The starting design was a helical minibinder of 91 residues, set against an acyl carrier protein from Gammaproteobacteria.

Target sequence: MSTDTAMSASTSTGTSTDTPVSREAIFAQVRKILVELFEIDAGDIHPEARLYEDLDIDSIDAVDLVVELKQFTGRRVNPEDFKSVRSINDVVTAVERLMQR

Starting binder sequence: SLFDKYLDYYVGEPLDLLKEFQKQSPNPKSNLTPEELRELAERLEKFLEKKIREEAGGELTEEELKELMAKIVDENAKEIIAIMREFRERR

This is the structural model for those sequences.
């Protein structure tokens, strides 16, 4: 009699679901926008940097950033999606959530 | 009317983002006042209405109108930002 017991554990190792865009790619895009559009020093752009306090972005600049990220994601954006956004990491998380919808 | 309803909705999208970021900003000197926001809304509404009517050649279904308005806002996003900056620079 053949036995399959030892081999059944590997039958589902073929593929796994992936997100379409990584957090690293999102961060790279955010950094690119900040450098190119707002002329912010790349050395000041790190996950913990605060948009207003550390990077001196104003409210209109923040809207401009969201417009650029909307075009990057191709997704509709609501004001609630950015309600608690303070740092670069918060921006990346908000974009990541938009892309998973 | 449906046109006015959706015009208000799509003009409101960038304005509501601006208002949300103003609430979060520690720099109130860069904030538009409620009166300035009202005037900005009127300016954006006129700008976007003109663009939408130029592209709406005939009667559109509700879905076609919504798609056109979303498209126009997206295509003119940089001009919308420029208008916002004009209001701040007036100060």
């Amino acid at each position: 009699m053949s036995t399959d017991t030892a081999m059944s554990a590997s039958t589902s190792t073929g593929t796994s679901t992936d997100t379409p865009v990584s957090r690293e790619a999102i961060f790279a895009q955010v950094r690119k926008i900040l450098v190119e559009l707002f002329e912010i020093d790349a050395g000041d752009i790190h996950p913990e940097a605060r948009l207003y306090e550390d990077l001196d972005i104003d409210s209109i600049d923040a809207v401009d950033l969201v417009v650029e990220l909307k075009q990057f994601t191709g997704r509709r954006v609501n004001p609630e999606d950015f309600k608690s956004v303070r740092s670069i990491n918060d921006v990346v998380t908000a974009v990541e959530r938009l892309m998973q919808r | 009317s449906l046109f006015d309803k959706y015009l208000d909705y799509y003009v409101g999208e960038p304005l509501d983002l601006l208002k949300e970021f103003q609430k979060q900003s520690p720099n109130p000197k860069s904030n538009l006042t409620p009166e300035e926001l009202r005037e900005l809304a009127e300016r954006l509404e006129k700008f976007l209405e003109k663009k939408i009517r130029e592209e709406a050649g005939g009667e559109l279904t509700e879905e076609e109108l919504k798609e056109l308005m979303a498209k126009i806002v997206d295509e003119n996003a940089k001009e919308i930002i420029a208008i916002m900056r004009e209001f701040r620079e007036r100060r």

Every structure and binding effect described here was computed, and none was measured.

The binder rested on the target through helices 1 and 3. From helix 1, Leu17, Leu18 and Phe21 covered a largely nonpolar patch that included the target's Ile60, Val63, Val66 and Pro79, while the following loop lay over the target's Tyr52. From helix 3, Ile81 and Met84 joined this patch, and Lys78, Arg85 and Arg88 faced an acidic stretch formed by the target's Asp58, Asp61, Asp64 and Glu68. Each mutant was made from the working design, the best up to that point, and compared with it. All mutations were in the binder.

## Q22N and E45R

With Q22N and E45R installed, the binder was predicted to bind about as well as the starting design. At the end of helix 1, Gln22 had made a backbone hydrogen bond with the target's Ser59, and the shorter Asn22 also bonded to that serine. Position 45, in helix 2, had no lasting contact with the target under either charge. Neither mutation was kept.

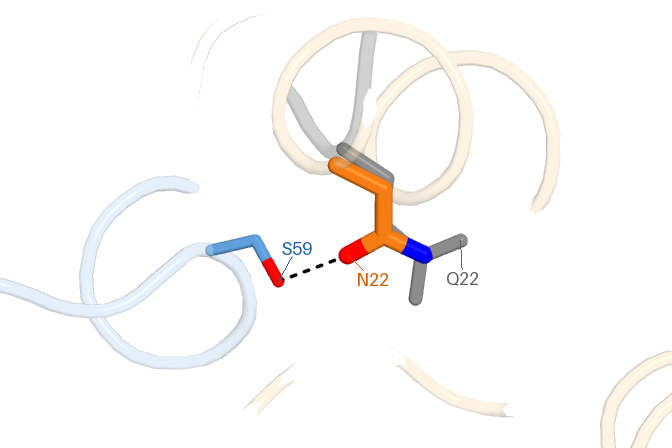
Q22N beside the target's Ser59, with the old side chain in gray, the new one in orange and the target's residues in blue. These views use one predicted model apiece and draw its polar contacts as dashes; the description keeps to bonds found in a majority of the models.

## F21Y and K78Y

Carrying F21Y and K78Y, the binder was expected to attach less firmly. Tyr21 retained most of the phenylalanine's contacts and reached the target's Tyr52, but left the target's Phe82. In helix 3, Tyr78 lay against the target's Val67 and hydrogen bonded to Glu68, in place of the lysine's salt bridges with Asp64 and Glu68. Either a hydroxyl in a nonpolar site or the missing charge could have been responsible, and both mutations were dropped.

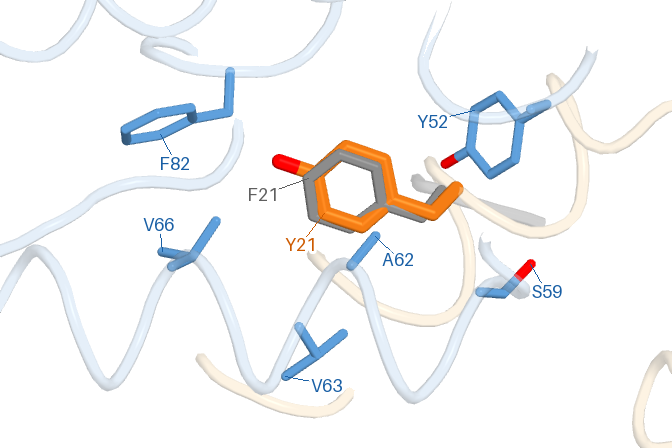
F21Y among the target's Tyr52, Ser59, Ala62, Val63, Val66 and Phe82.

## Y10E and E13P

Y10E and E13P together produced modelled binding equivalent to that of the working design. Pro13 gave up the glutamate's salt bridge with the target's Arg76 and only grazed Val77 and Pro79. Glu10, a turn earlier in helix 1, took up a bridge to the same arginine, which the tyrosine had merely brushed. One change may have offset the other, and the working design stood.

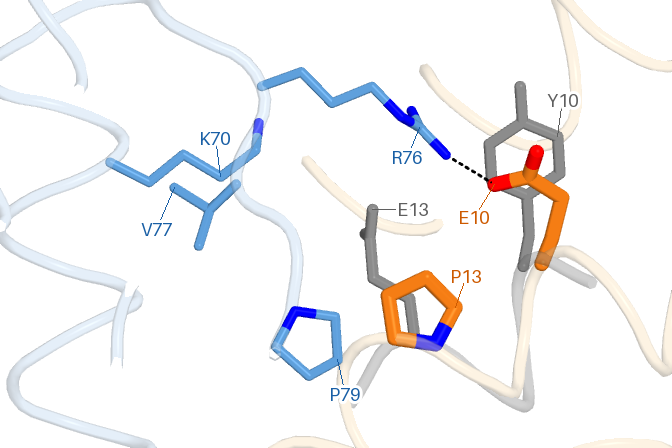
Y10E and E13P near the target's Lys70, Arg76, Val77 and Pro79.

## E13Q and E20A

The predicted consequence of E13Q and E20A was a gain in binding. Gln13 lost the salt bridge with the target's Arg76 and lay lightly against Val77, Asn78 and Pro79, while Ala20 touched the target's Lys83 as the glutamate had. The binder's Phe21 and Gln24 also lost contact with the target's Phe82. These contacts did not explain the gain, although shedding negative charge may have suited an acidic target. This mutant became the working design.

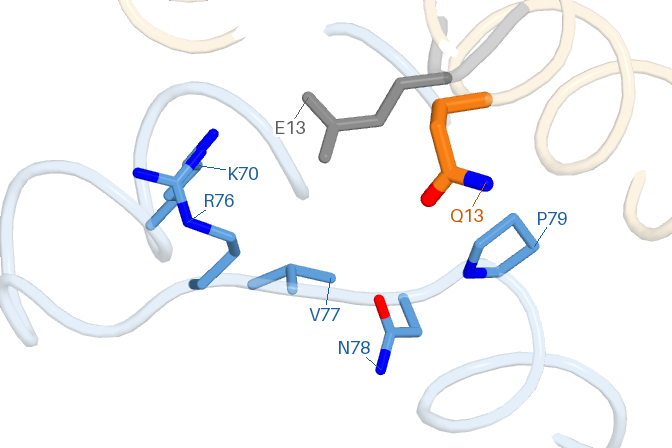
E13Q beside the target's Lys70, Arg76, Val77, Asn78 and Pro79.

## D74A and I81T

The mutant with D74A and I81T behaved as a weaker binder in the prediction. Ala74 exchanged a salt bridge with the target's Lys70 for a backbone hydrogen bond with Gln71. Thr81 hydrogen bonded to the target's Asp64 but lacked the isoleucine's contact with Val63, and the binder's Lys78 lost its bridge to Asp64. The new hydrogen bonds apparently did not repay the lost ion pairs and nonpolar contact. The pair was discarded.

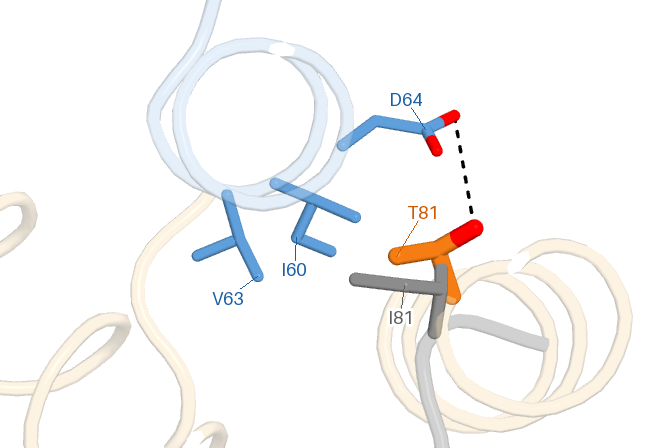
I81T facing the target's Ile60, Val63 and Asp64.

## F21I and R85S

With F21I and R85S, predicted binding went down. Ile21 still met the target's Tyr52, Ser59, Ala62 and Val63, but no longer reached Val66 as the aromatic ring had. Ser85, short and uncharged, lost the arginine's salt bridges with the target's Asp61 and Asp64 and scarcely touched Ile60. Both helices gave up contacts, so the cost could not be assigned to one. Neither change was retained.

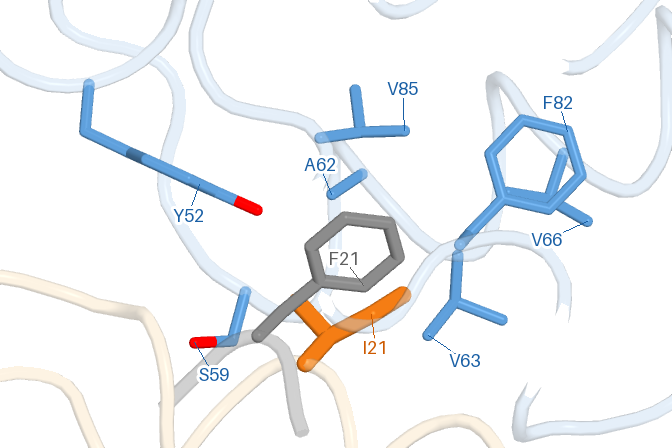
F21I with the target's Tyr52, Ser59, Ala62, Val63, Val66 and Phe82.

## R85K and R88Y

Once R85K and R88Y were introduced, the design was computed to be an inferior binder. Lys85 kept the bridge to the target's Asp64 but not that to Asp61, consistent with an amine spanning carboxylates less readily than arginine's broad guanidinium group. Tyr88 stayed against the target's Ile60 but could not form the salt bridge with Asp58. The binder's Leu18 and Ala77 also lost nonpolar contacts. The arginines remained in the working design.

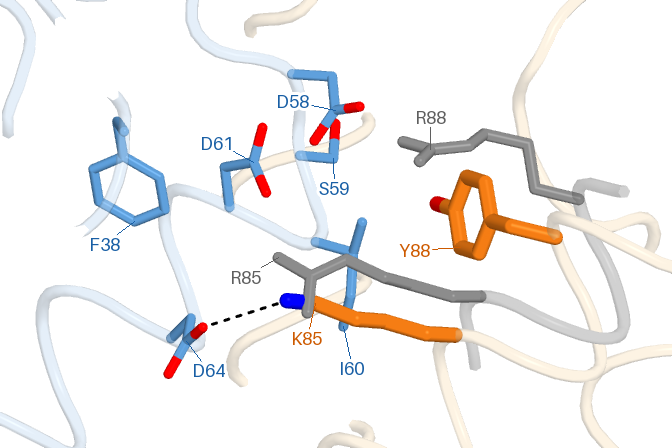
R85K and R88Y opposite the target's Asp58, Ile60, Asp61 and Asp64.

## Q13D and D74A

Bearing Q13D and D74A, the binder was predicted to hold the target less firmly. Asp13 restored a salt bridge with the target's Arg76, while Ala74 lost the bridge to Lys70 and only skimmed Gln71. D74A had now appeared in two weaker mutants, which suggested that Asp74 mattered, though it was never changed alone. An acid at position 13 may also have been a liability. Both mutations were set aside.

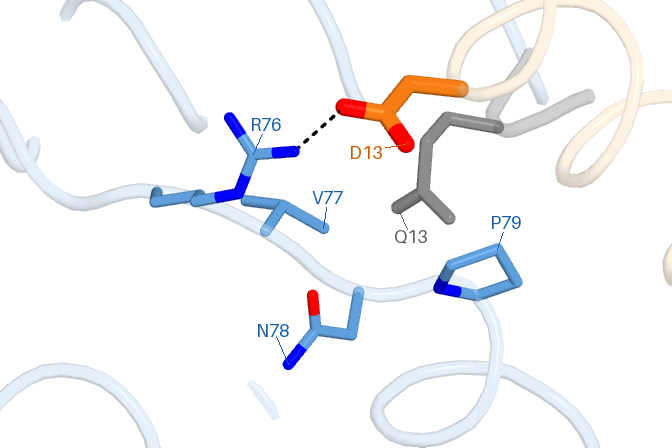
Q13D near the target's Arg76, Val77, Asn78 and Pro79.

## A20G and Q24M

A20G and Q24M gave much the same predicted affinity as the working design. Gly20 lost the alanine's contact with the target's Lys83. Met24 gave up the glutamine's contact with the target's Tyr52 and its hydrogen bond to the Lys83 backbone, settling instead along Lys83, Ser84 and Arg86. This edge of the interface seemed able to trade one set of contacts for another. Neither mutation was carried forward.

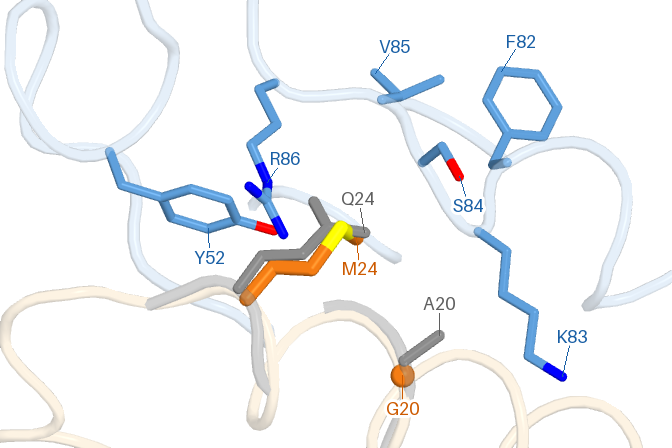
A20G and Q24M alongside the target's Tyr52, Lys83, Ser84 and Arg86.

## A77F and R88W

For A77F and R88W, the computed result was a large loss of binding. Phe77 extended beyond the alanine's contact with the target's Val67 to Lys70 and Gln71. Trp88 stayed on the target's Ile60 without the bridge to Asp58. Elsewhere, the binder's Leu17 and Phe21 gained contact with Phe82, while its Leu18 lost Ile60 and its Ile81 lost Val63. The bulky rings may have shifted the helices off the nonpolar patch, compounding the loss of charge. The mutant was rejected.

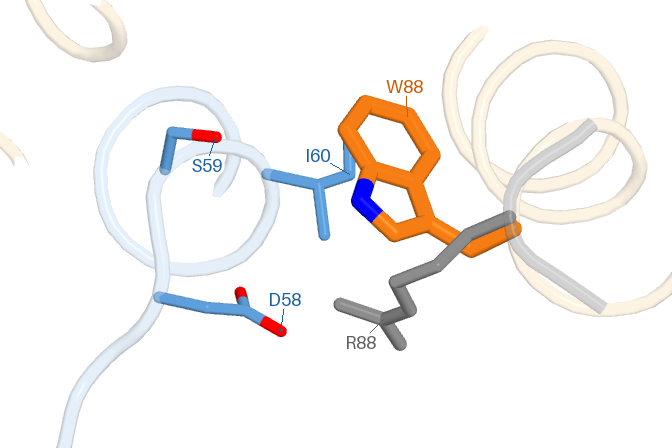
R88W beside the target's Asp58, Ser59 and Ile60.

## S25D and A70E

The S25D and A70E mutant emerged from the modelling as an improved binder. In the loop after helix 1, Asp25 kept the serine's contact with the target's Tyr52 and added a hydrogen bond to Ser59. In helix 3, Glu70 formed a salt bridge with the target's Arg76, which the alanine had hardly reached. Each new carboxylate found a partner without displacing an existing contact, so either or both may have helped. This became the working design.

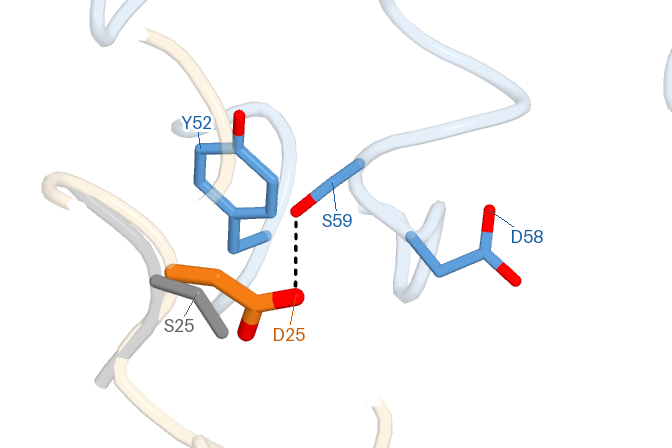
S25D next to the target's Tyr52, Asp58 and Ser59.

## A20I and Q24H

On introducing A20I and Q24H, predicted binding went up. Ile20 kept the contact with the target's Lys83 and extended to Pro79, whose nonpolar ring suits a branched hydrocarbon. Gln24 had been lying against the target's Tyr52 and Arg86; His24 left the tyrosine and added a hydrogen bond to the arginine. The added packing and hydrogen bond plausibly outweighed what was lost, including the contact between the binder's Pro26 and the target's Glu53. Both mutations entered the working design.

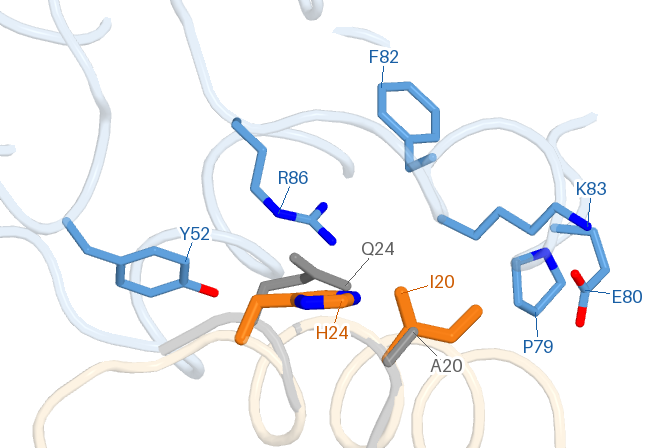
A20I and Q24H with the target's Tyr52, Pro79, Lys83 and Arg86.

## D16E and K19R

With D16E and K19R in place, the design was expected to be an equivalent binder. Glu16 rested on the target's Pro79 as the aspartate had, and position 19 stayed clear of the target as either lysine or arginine. These helix 1 changes preserved charge and found no new partner, and small losses at the binder's Phe21 and Glu70 had little apparent effect. Neither was adopted.

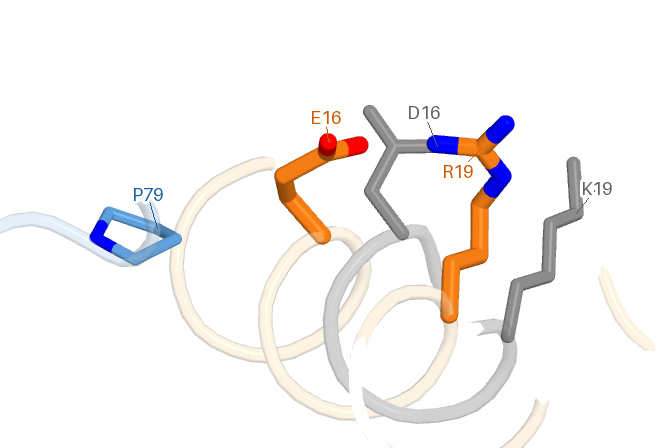
D16E and K19R shown with the target's Pro79.

## N27R and I81V

Carrying N27R and I81V, the binder was modelled as attaching with about equal firmness. Loop residue Asn27 had made no lasting contact, whereas Arg27 formed a salt bridge with the target's Asp56 and a hydrogen bond to the Ile57 backbone. The shorter Val81 still met the target's Asp64 but withdrew from Val63. A gain at the rim may have balanced a loss in the core, or both may have mattered little. The working design was unchanged.

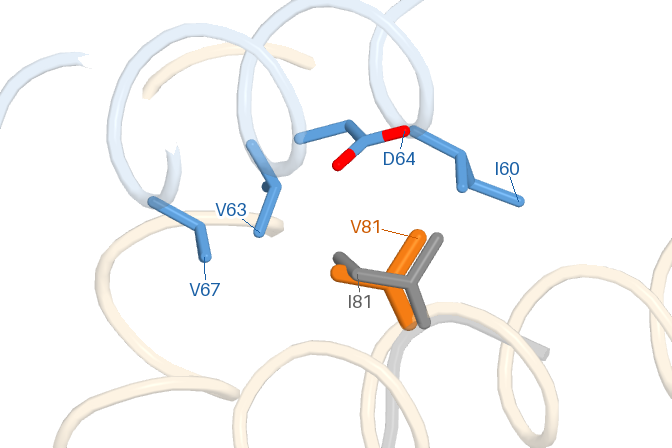
I81V opposite the target's Ile60, Val63, Asp64 and Val67.

## E70W and K78H

E70W and K78H led to looser predicted binding. Trp70 lay against the target's Arg76 without the glutamate's salt bridge. His78, shorter than lysine and mostly uncharged at neutral pH, kept only a hydrogen bond to the target's Glu68 in place of the bridges to Asp64 and Glu68. As with Tyr78, an aromatic ring seemed a poor substitute for charge, though neither mutant isolated that position. Both changes were abandoned.

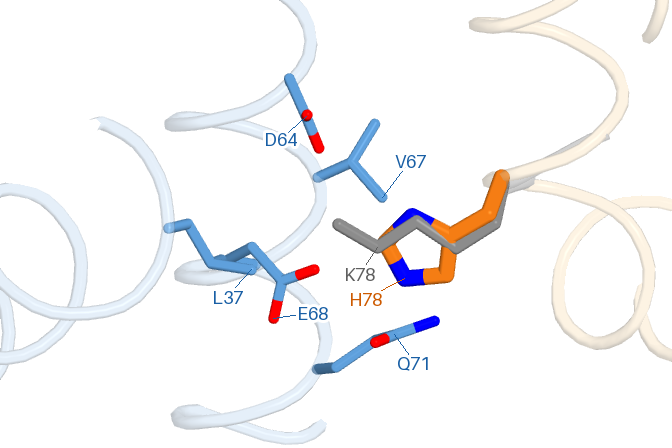
K78H near the target's Asp64, Val67, Glu68 and Gln71.

## Q13M and I81M

The predicted effect of Q13M and I81M was a loss of binding. Met13 added the target's Lys70 and Val77 to the glutamine's contact with Pro79, and Met81 added Ile60 to the isoleucine's contacts with Val63 and Asp64. However, the binder's Lys78 lost its bridges to Asp64 and Glu68, and its Ala77 parted from Val67. The longer side chains may have gained their contacts by unseating part of helix 3. They were not kept.

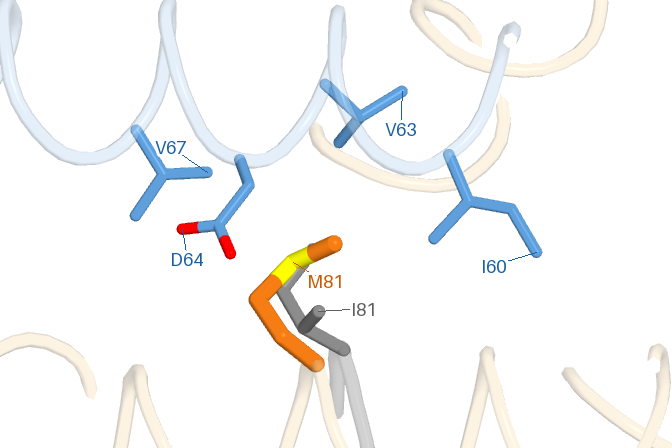
I81M against the target's Ile60, Val63, Asp64 and Val67.

## The final design

The best design was the one reached with A20I and Q24H, which differed from the start by E13Q, E20I, Q24H, S25D and A70E. It was predicted to bind far better than the starting design, and its interface was modelled with confidence.

Final binder sequence: SLFDKYLDYYVGQPLDLLKIFQKHDPNPKSNLTPEELRELAERLEKFLEKKIREEAGGELTEEELKELMEKIVDENAKEIIAIMREFRERR

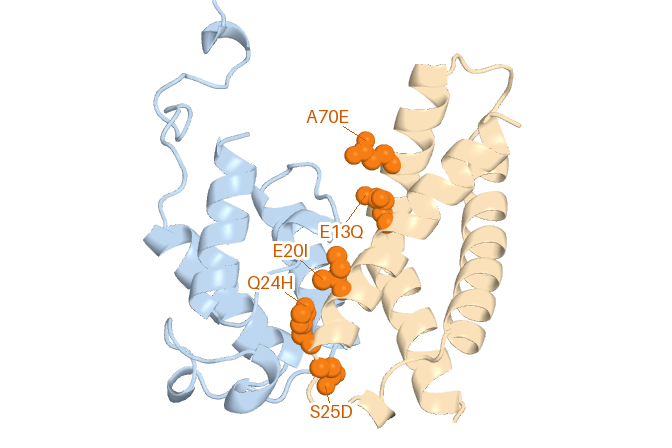
The final complex, with the target in pale blue, the binder in pale orange and the side chains that differ from the start as orange spheres.

Because the mutations came in pairs, preferences at single positions remained inferences. The predictions favored a nonpolar core of the binder's Leu17, Leu18, Phe21, Ile81 and Met84 over the target's Ile60, Val63 and Val66, with a small Ala77 against Val67. Beside it, they favored long, positively charged side chains, the binder's Lys78, Arg85 and Arg88, facing the target's Asp58, Asp61, Asp64 and Glu68.

Around the rim, they favored acids at binder positions 70 and 74 for the target's Arg76 and Lys70, and Asp25 for the target's Ser59. The binder's neutral Gln13 and nonpolar Ile20 suited the target's Pro79, and its His24 suited Arg86. The changes to avoid, by the same predictions, were removing charge from helix 3, adding bulk at positions 77 and 81, and replacing Phe21 with a smaller or more polar side chain. Extra contacts alone did not ensure better predicted binding, particularly when they came at the expense of existing salt bridges or core packing.